# Study Guide: What a DUF2087 Domain Asks of a Small Binder

The target is a DUF2087 domain-containing protein from a Chloroflexota bacterium; DUF marks a domain of unknown function. The site considered here is built mostly from helices. Greasy residues such as L22, F25, V28, W38 and L110 lie among charged ones such as E29, D39 and D111, with loop residues such as V14, A32 and T33 nearby.

Target sequence: MLMPMTEAAIHPTVHGAAEIDLELFTFVERYATTLFRWDLILFFGKHPDTEWTPAEVAQKVQRNVLVSTKELDDLTYLRLLVRRYTPERTTYRLSRRAAMRRAAVRLADLDGKPRYPNVA

The binder is a 71-residue minibinder. Helix 1 and helix 3 carry most of the positions examined below. For the starting sequence, the model finds no clear way of docking on the target.

Starting binder, the first reference: MNRARFRFLQALRGAAQALYEEFRDELSPEERRTFERIQRKLERGEGLTDEERRAYLALVRKLLELEAAAQ

Predicted complex (target, then binder):
């Protein structure tokens, strides 16, 4: 009987330029479907415990606030973000679900650093 | 084009290509055509449909299993 493979339990033998991280690939292909979503995911991955208003997010990613709010709401629907209401404002933060947090943080870390290839 | 996203996908595509070249004879003609078509899309920076993503994941997983069995 073949052992079931899990993303964490497979000890991928990395060769070529990078580890083949299927979990991160799936996350990128499913959630980072546009350049705008990519930028938002990296932004929240760089600030995994911070809450932000739509105006703050829009300024940081250099986008219109109305368009940013729509995209933040879409990512909240997808459960990548969590929306919070206070009497004064609405804020968004990265989900605390482990899979979402791990992927977004890892993606943000990769954006800031070149990867050294494993030569085959 | 988002350079960071493109760079990430190109690195993954390159690693998958190396596995493919090593083990392509273990794949069916249909599997090879599907893999190569998707590799061209990734090279051009194009997004995948849900069906393409699932097929690509299955093929890369198969290639990784073939690599593990060969060691």

Structures and outcomes alike are computed, not measured, so every statement about binding here is a prediction. Each mutant is compared with the reference, meaning the best design so far.

## 1. Position 8

Problem: In helix 1 of the binder, F is replaced by Y at position 8. Tighter or looser predicted binding after this replacement?

Solution: Neither, really; the prediction is about level, and the reference stays. Y8 keeps the aromatic ring of F8 and adds a hydroxyl. Neither version docks clearly, so there are no contacts to explain the result.

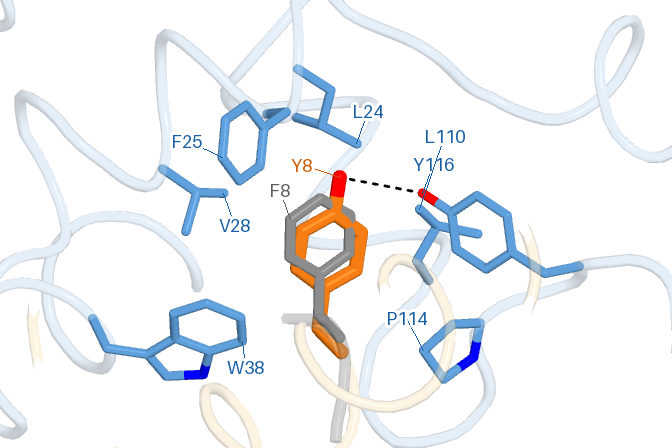
Close-up of F8Y, with the old side chain gray, the new one orange and target residues blue, including L24, F25, V28, W38 and L110. Here and below, any dashes link polar atoms that lie close in one sampled model; the text follows the consensus of the predictions, so the two can differ.

## 2. Positions 2, 7, 9 and 71

Problem: Four replacements are made together: N to A at position 2, in a loop; R to K at position 7 and L to Q at position 9, both in helix 1; and Q to N at position 71, in the closing loop. If this mutant were made, would it be expected to lose grip on the target?

Solution: Yes, its predicted grip loosens, and the reference stays. No clear docking appears before or after, so the contacts cannot say why. L9Q does trade a greasy side chain for a polar one, but nothing here separates it from the other three.

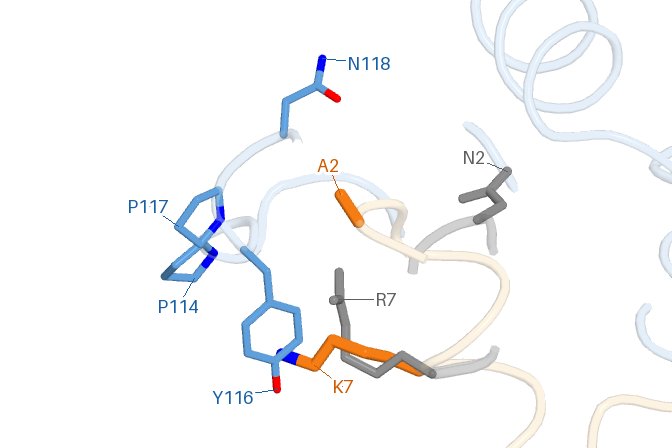
Close-up of N2A and R7K, with the old binder laid onto the new pose, near target residues P114, Y116, P117 and N118.

## 3. Position 7

Problem: Now R is replaced by K at position 7 alone. Would this be a step backward for the binder's predicted binding?

Solution: No, it is more like standing still, and the reference stays. K7 keeps the positive charge of R7, which may be why little changes, though neither residue has a dependable contact. Since this replacement alone costs nothing noticeable, the decline of mutant 2 more likely involves its other replacements, or the combination.

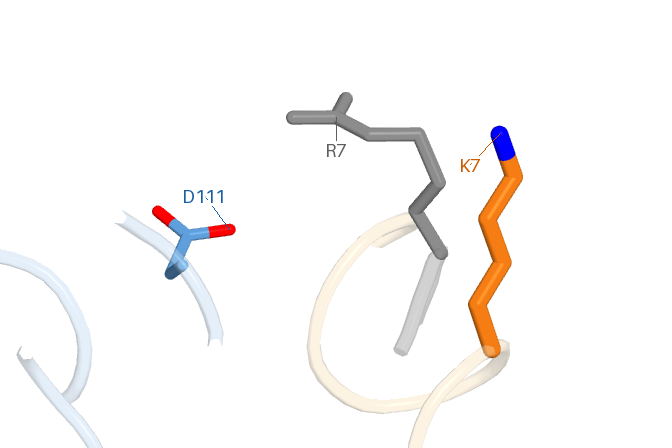
Close-up of R7K, with target residue D111 drawn.

## 4. Positions 8, 22, 57 and 67

Problem: F to Y at position 8 returns, joined by E to A at position 22, also in helix 1, and by L to I at position 57 and E to N at position 67, both in helix 3. What outcome for binding would you anticipate from the model?

Solution: An improvement; this mutant becomes the reference. A docked arrangement now appears. Y8 packs against target residues L24, V28, W38 and L110, and I57 against F25. The backbone at A22 hydrogen-bonds to H11, while the side chain of N67 touches V14 and hydrogen-bonds to its backbone. F8Y alone changed little, so the gain probably needs one or more of the other three, but which one is unresolved.

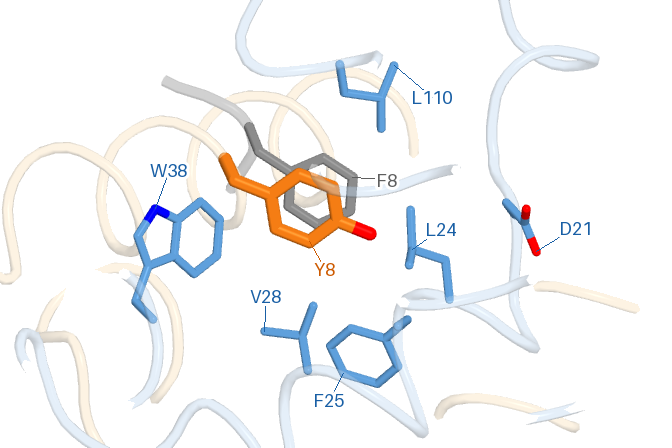
Close-up of F8Y in the four-replacement mutant, with target residues including L24, F25, V28, W38 and L110.

## 5. Position 12

Problem: L is replaced by I at position 12, in helix 1. Rank this mutant against the reference: which is predicted to bind the target more strongly?

Solution: The mutant appears stronger, and it becomes the reference. Both L12 and I12 pack on the target's F25, and both are greasy and similar in size. The only listed gain is elsewhere, where binder R5 now touches T33. The contacts therefore explain little of the improvement.

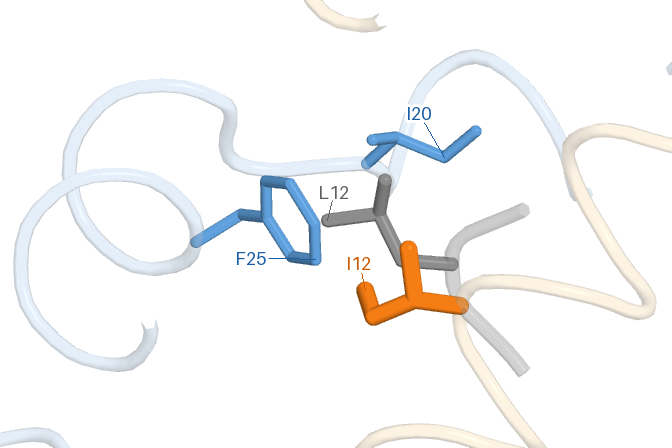
Close-up of L12I, with target residues I20 and F25.

## 6. Positions 5, 7, 8 and 19

Problem: Four replacements fall along helix 1: R to Q at position 5, R to M at position 7, Y to M at position 8 and L to R at position 19. Tighter or looser predicted binding?

Solution: Looser, by a large margin; the reference stays. In the reference, R5 packs on T33, L35 and W38, and its side chain hydrogen-bonds to the backbone of A32. R7 only grazes P114. Y8 packs on L24, V28, W38 and L110 and hydrogen-bonds to the backbone of F25, while L19 rests on V14 and A17. The mutant has no clear docking. Placing a charge at position 19, beside greasy V14 and A17, may contribute, but the four effects cannot be separated.

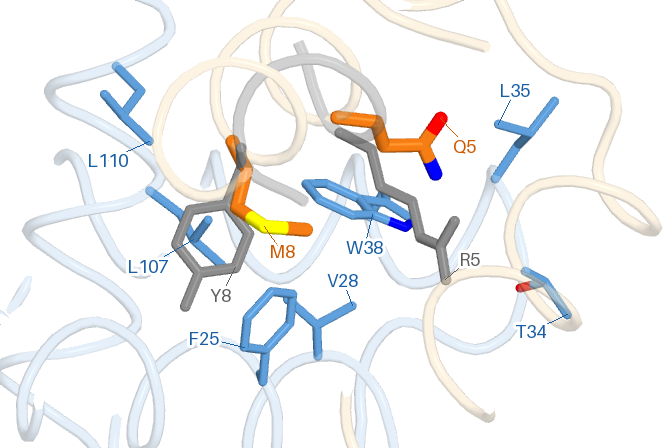
Close-up of Y8M and R5Q, with target residues including F25, V28, L35, W38 and L110.

## 7. Position 53

Problem: R is replaced by A at position 53, in helix 3. If this mutant were made, would the model expect it to lose grip?

Solution: Yes, its predicted grip loosens, and the reference stays. R53 lies against the target's E29, an opposite charge, although the like-charged R30 is also close. A53 has no steady contact, and R5 loses its touch on T33. Alanine is probably too short to reach the target here.

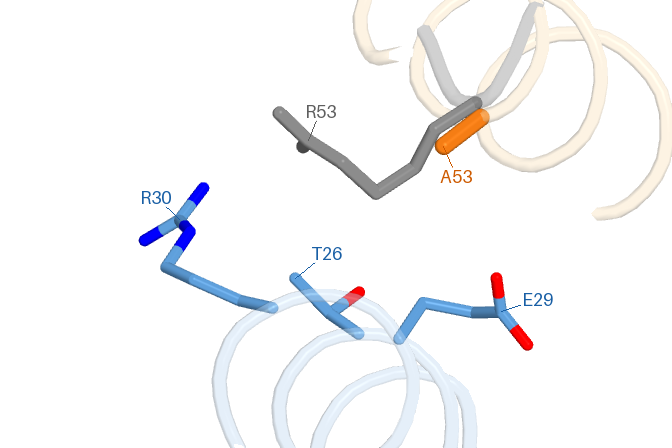
Close-up of R53A, with target residues T26, E29 and R30.

## 8. Position 56

Problem: Y is replaced by W at position 56, in helix 3. Would this be a step backward in predicted binding?

Solution: No, more like standing still; the reference stays. Y56 packs on the target's F25, and W56 covers both F25 and L22. N2 picks up L35 and W38, while R5 lets go of T33. Both side chains are large and aromatic, which plausibly lets either one serve.

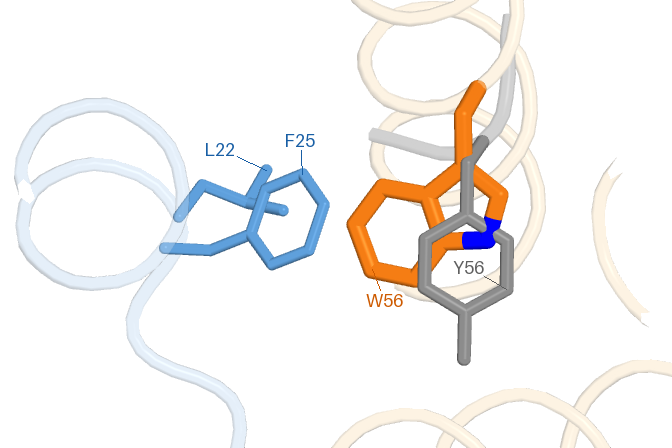
Close-up of Y56W, with target residues L22 and F25.

## 9. Position 4

Problem: A is replaced by V at position 4, near the start of helix 1. What outcome for predicted binding would you anticipate?

Solution: A decline; the reference stays. A4 packs on the target's W38, and V4 touches both W38 and D111. An added contact thus accompanies a worse prediction. Perhaps the bulkier side chain crowds a close fit, though the contacts alone do not show it.

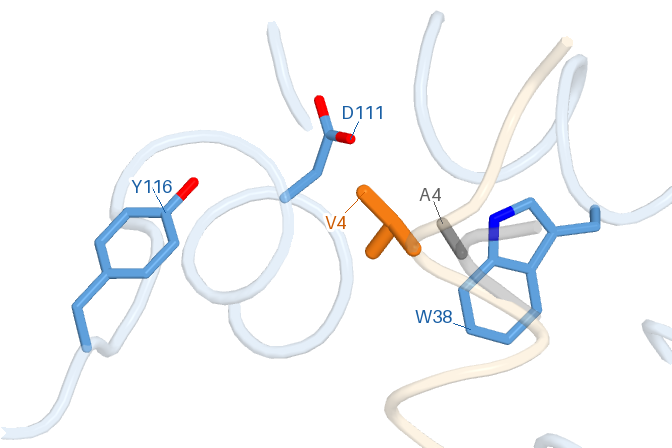
Close-up of A4V, with target residues W38, D111 and Y116.

## 10. Position 56 again

Problem: This time Y is replaced by V at position 56. Rank the mutant against the reference: which is predicted to bind more strongly?

Solution: The reference is predicted to bind more strongly, so it stays. Y56 packs on F25, whereas V56 makes no steady contact with the target. Valine is greasy but small, and it probably cannot cover F25 as the larger aromatic Y and W do.

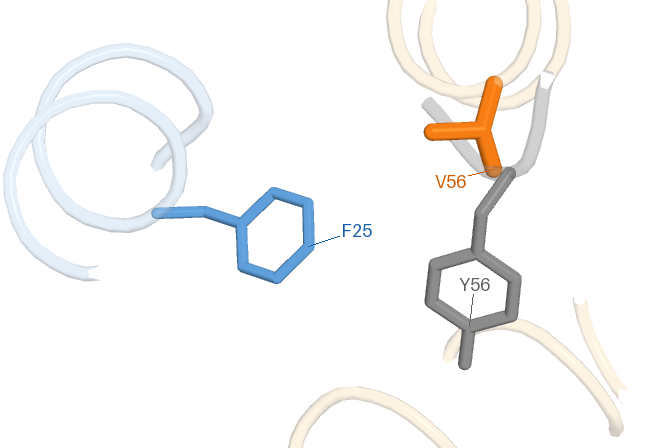
Close-up of Y56V, with target residue F25.

## 11. Position 11

Problem: A is replaced by S at position 11, in helix 1. Tighter or looser predicted binding?

Solution: Tighter; the mutant becomes the reference. A11 has no steady contact, while S11 touches the target's Y116. The docked pose also shifts. N2 now packs on L35 and W38, and the side chain of R5 hydrogen-bonds to the backbone of E29, but Y8 loses W38 and L64 loses L22. The slightly larger, polar serine may suit the edge near Y116, though the shift makes any single cause uncertain.

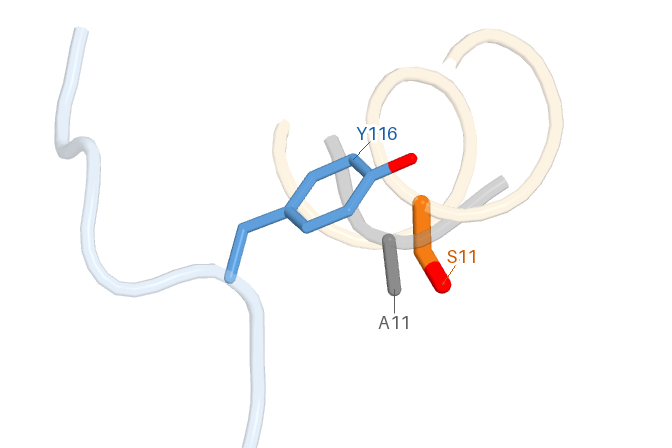
Close-up of A11S, with target residue Y116.

## 12. Position 1

Problem: M is replaced by E at position 1, in the opening loop. If this mutant were made, would it be expected to lose grip?

Solution: No, its predicted grip stays about the same, and so does the reference. Neither M1 nor E1 touches the target steadily, which fits the flat result. Contacts elsewhere are traded: R5 gains L35, Y8 regains W38 and L64 regains L22, while N2 loses L35 and W38 and R5 loses its hydrogen bond to the backbone of E29.

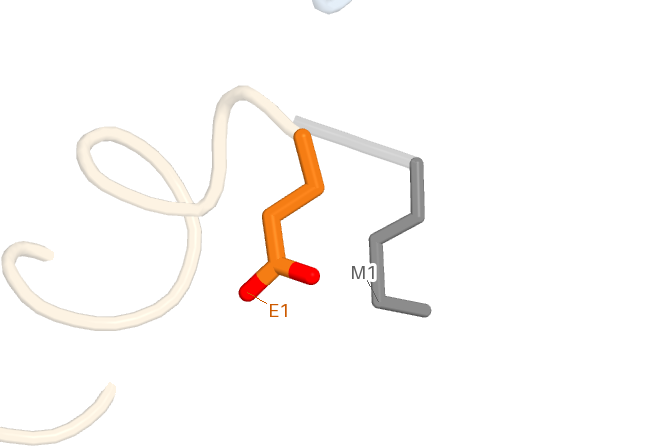
Close-up of M1E, with the old binder laid onto the new pose and no target residue close enough to be drawn.

## 13. Positions 18, 21, 43 and 53

Problem: Four replacements come together: A to E at position 18 and E to D at position 21, in helix 1; E to R at position 43, in helix 2; and R to Q at position 53, in helix 3. Would this be a step backward in predicted binding?

Solution: No, a large step forward; the mutant becomes the reference. A18 only brushed V14, but the side chain of E18 hydrogen-bonds to the backbone of G16. R53 had a salt bridge with E29 and packed on T26 and R30. Q53 gives these up and hydrogen-bonds to W38 and to the backbone of A32. Losing a positive charge beside R30 may help. D21 and R43 have no steady contact.

The pose shifts too. N2 now hydrogen-bonds to D39, R3 to the backbone of D111, and A4 reaches L42, while N2 loses W38 and R5 loses its hydrogen bonds to the backbones of E29 and A32. The gain belongs to the set, not to any one replacement.

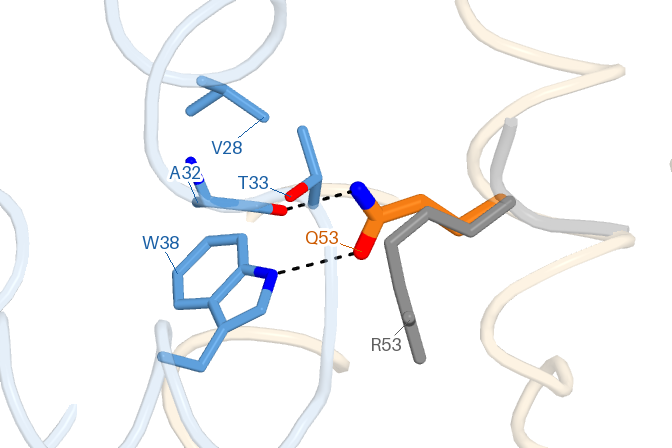
Close-up of R53Q, with the old binder laid onto the new pose and target residues V28, A32, T33 and W38.

## 14. Positions 4, 18, 50 and 60

Problem: Helix 1 takes A to I at position 4 and E to R at position 18; helix 3 takes D to Q at position 50 and V to I at position 60. What outcome for predicted binding would you anticipate?

Solution: A large decline; the reference stays. A4 packs on W38, L42, L110 and D111, but I4 keeps only D111. R18 merely brushes V14 and G16, without E18's hydrogen bond. D50 touches T34 and hydrogen-bonds to the backbone of L35, both lost with Q50. I60 actually gains I20 and L22 beside F25.

As the pose shifts, N2, R3 and R7 lose hydrogen bonds, despite new contacts from Y56, R61 and N67. Extra bulk at position 4 is again a plausible problem, but the set does not isolate it.

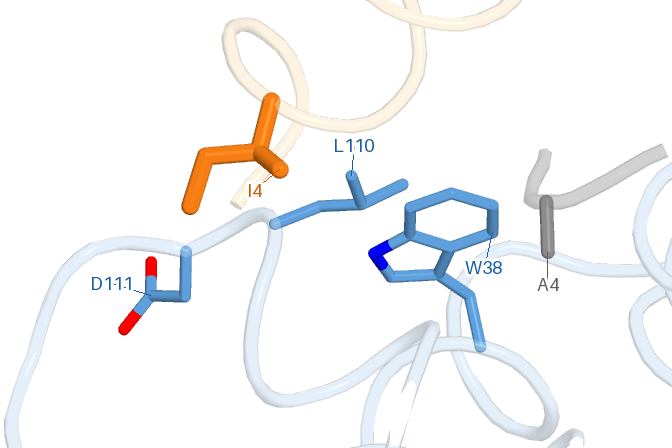
Close-up of A4I, with the old binder laid onto the new pose and target residues W38, L110 and D111.

## 15. Positions 15, 18, 60 and 64

Problem: Four large aromatics enter: Y for A at position 15 and Y for E at position 18, in helix 1, and W for V at position 60 and W for L at position 64, in helix 3. Rank the mutant against the reference: which is predicted to bind more strongly?

Solution: The reference, by a wide margin, so it stays. There, A15 packs on G16 and I20, E18 hydrogen-bonds to the backbone of G16, V60 packs on F25, and L64 on L22 and F25. The mutant has no clear docking. So much added bulk probably cannot fit between the surfaces, though the share of each replacement is unknown.

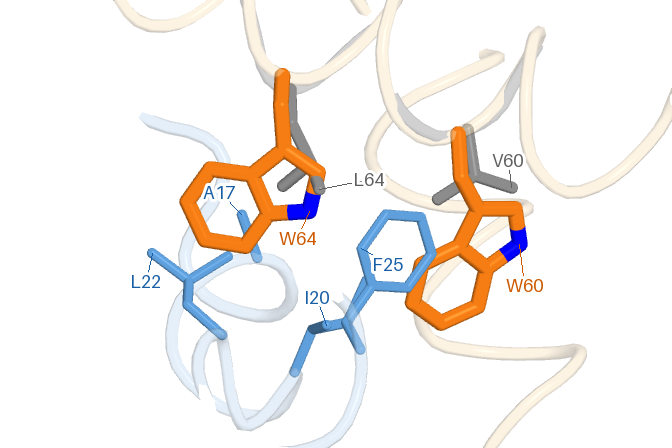
Close-up of L64W and V60W, with the variant laid onto the earlier design's pose and target residues A17, I20, L22 and F25.

## 16. Position 15

Problem: A is replaced by N at position 15 alone. Tighter or looser predicted binding?

Solution: Looser, and by a large margin; the reference stays. A15 packs on G16 and I20, but N15 keeps only I20. Elsewhere, I12 loses I20, E18 loses its hydrogen bond to the backbone of G16, and R3 loses its own to the backbone of D111. Asparagine is larger than alanine and polar, so it probably disturbs a close fit.

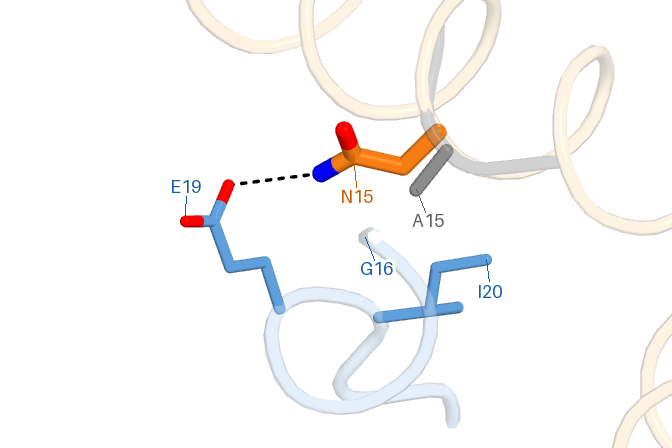
Close-up of A15N, with the old binder laid onto the new pose and target residues G16, E19 and I20.

## 17. Positions 18, 22, 53 and 61

Problem: Helix 1 takes E to Y at position 18 and A to S at position 22; helix 3 takes Q to K at position 53 and R to Q at position 61. If this mutant were made, would the model expect it to lose grip?

Solution: Yes, its predicted grip loosens greatly, and the reference stays. Y18 packs on V14 but lacks E18's hydrogen bond. A22 barely met V14, and S22 has no steady contact. K53 forms a salt bridge with E29, but loses Q53's hydrogen bonds to W38 and the backbone of A32. R61 had its own salt bridge with E29, a hydrogen bond to T26 and packing on F25; Q61 touches only L22.

The shifted pose also costs R3 its hydrogen bond and A4 its contacts with L42 and L110, though Y56 and V60 gain greasy contacts. One salt bridge with E29 seems merely to replace another while other polar links vanish. The four effects remain unseparated.

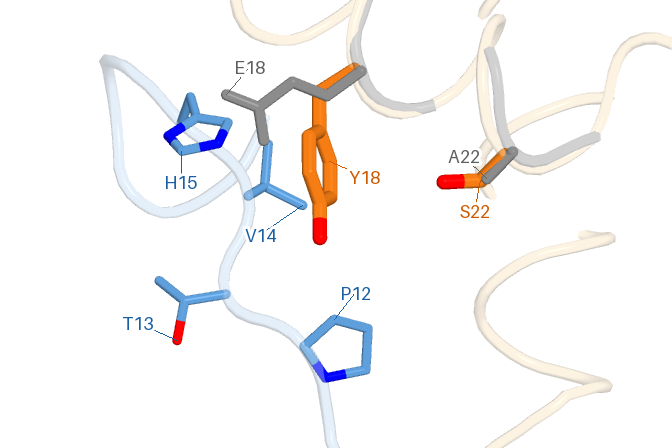
Close-up of E18Y and A22S, with the old binder laid onto the new pose and target residues P12, T13, V14 and H15.

## The best design and its lessons

The overall best is mutant 13, predicted to bind far better than the starting design.

Best binder sequence: MNRARFRYLQSIRGAAQELYDAFRDELSPEERRTFERIQRKLRRGEGLTDEEQRAYIALVRKLLELNAAAQ

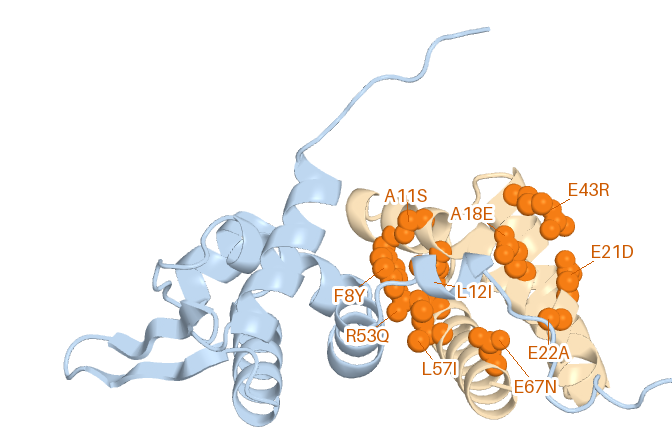
The whole complex, with the target pale blue, the binder pale orange and the side chains that differ from the start shown as orange spheres.

What does this target want? The predictions favor a greasy seam between helices 1 and 3. On helix 1, Y8 covers L24, V28, W38 and L110, I12 meets I20 and F25, and L19 meets V14 and A17. On helix 3, I57, V60 and L64 gather around F25. Isoleucine at position 12 is favored over leucine by a direct comparison. Keeping position 19 greasy is sensible, but its one charged replacement came in a group.

Small side chains matter where the helix runs close. Alanine is favored at position 4, where valine alone is worse, and at position 15, where asparagine alone is much worse. At position 56, a large aromatic is favored over valine, although that evidence comes from an earlier pose and Y56 has no listed contact in the best design.

Polar groups frame the seam. N2 meets D39, D50 meets the backbone of L35, R54 that of T33, and R61 pairs with E29 and T26. E18 and Q53 arrived together in the strongest mutant, so their separate value is uncertain. At position 53, alanine did worse than arginine in an earlier reference, which suggests a side chain with reach.

The predictions advise against bulk at positions 4 and 15, and against crowding helix 3 with tryptophans. They also urge caution about giving up E18, D50 or R61, since each was lost only in groups that fared far worse. Finally, an added contact is not proof of a better binder: V4 gained one and was still predicted to bind less well.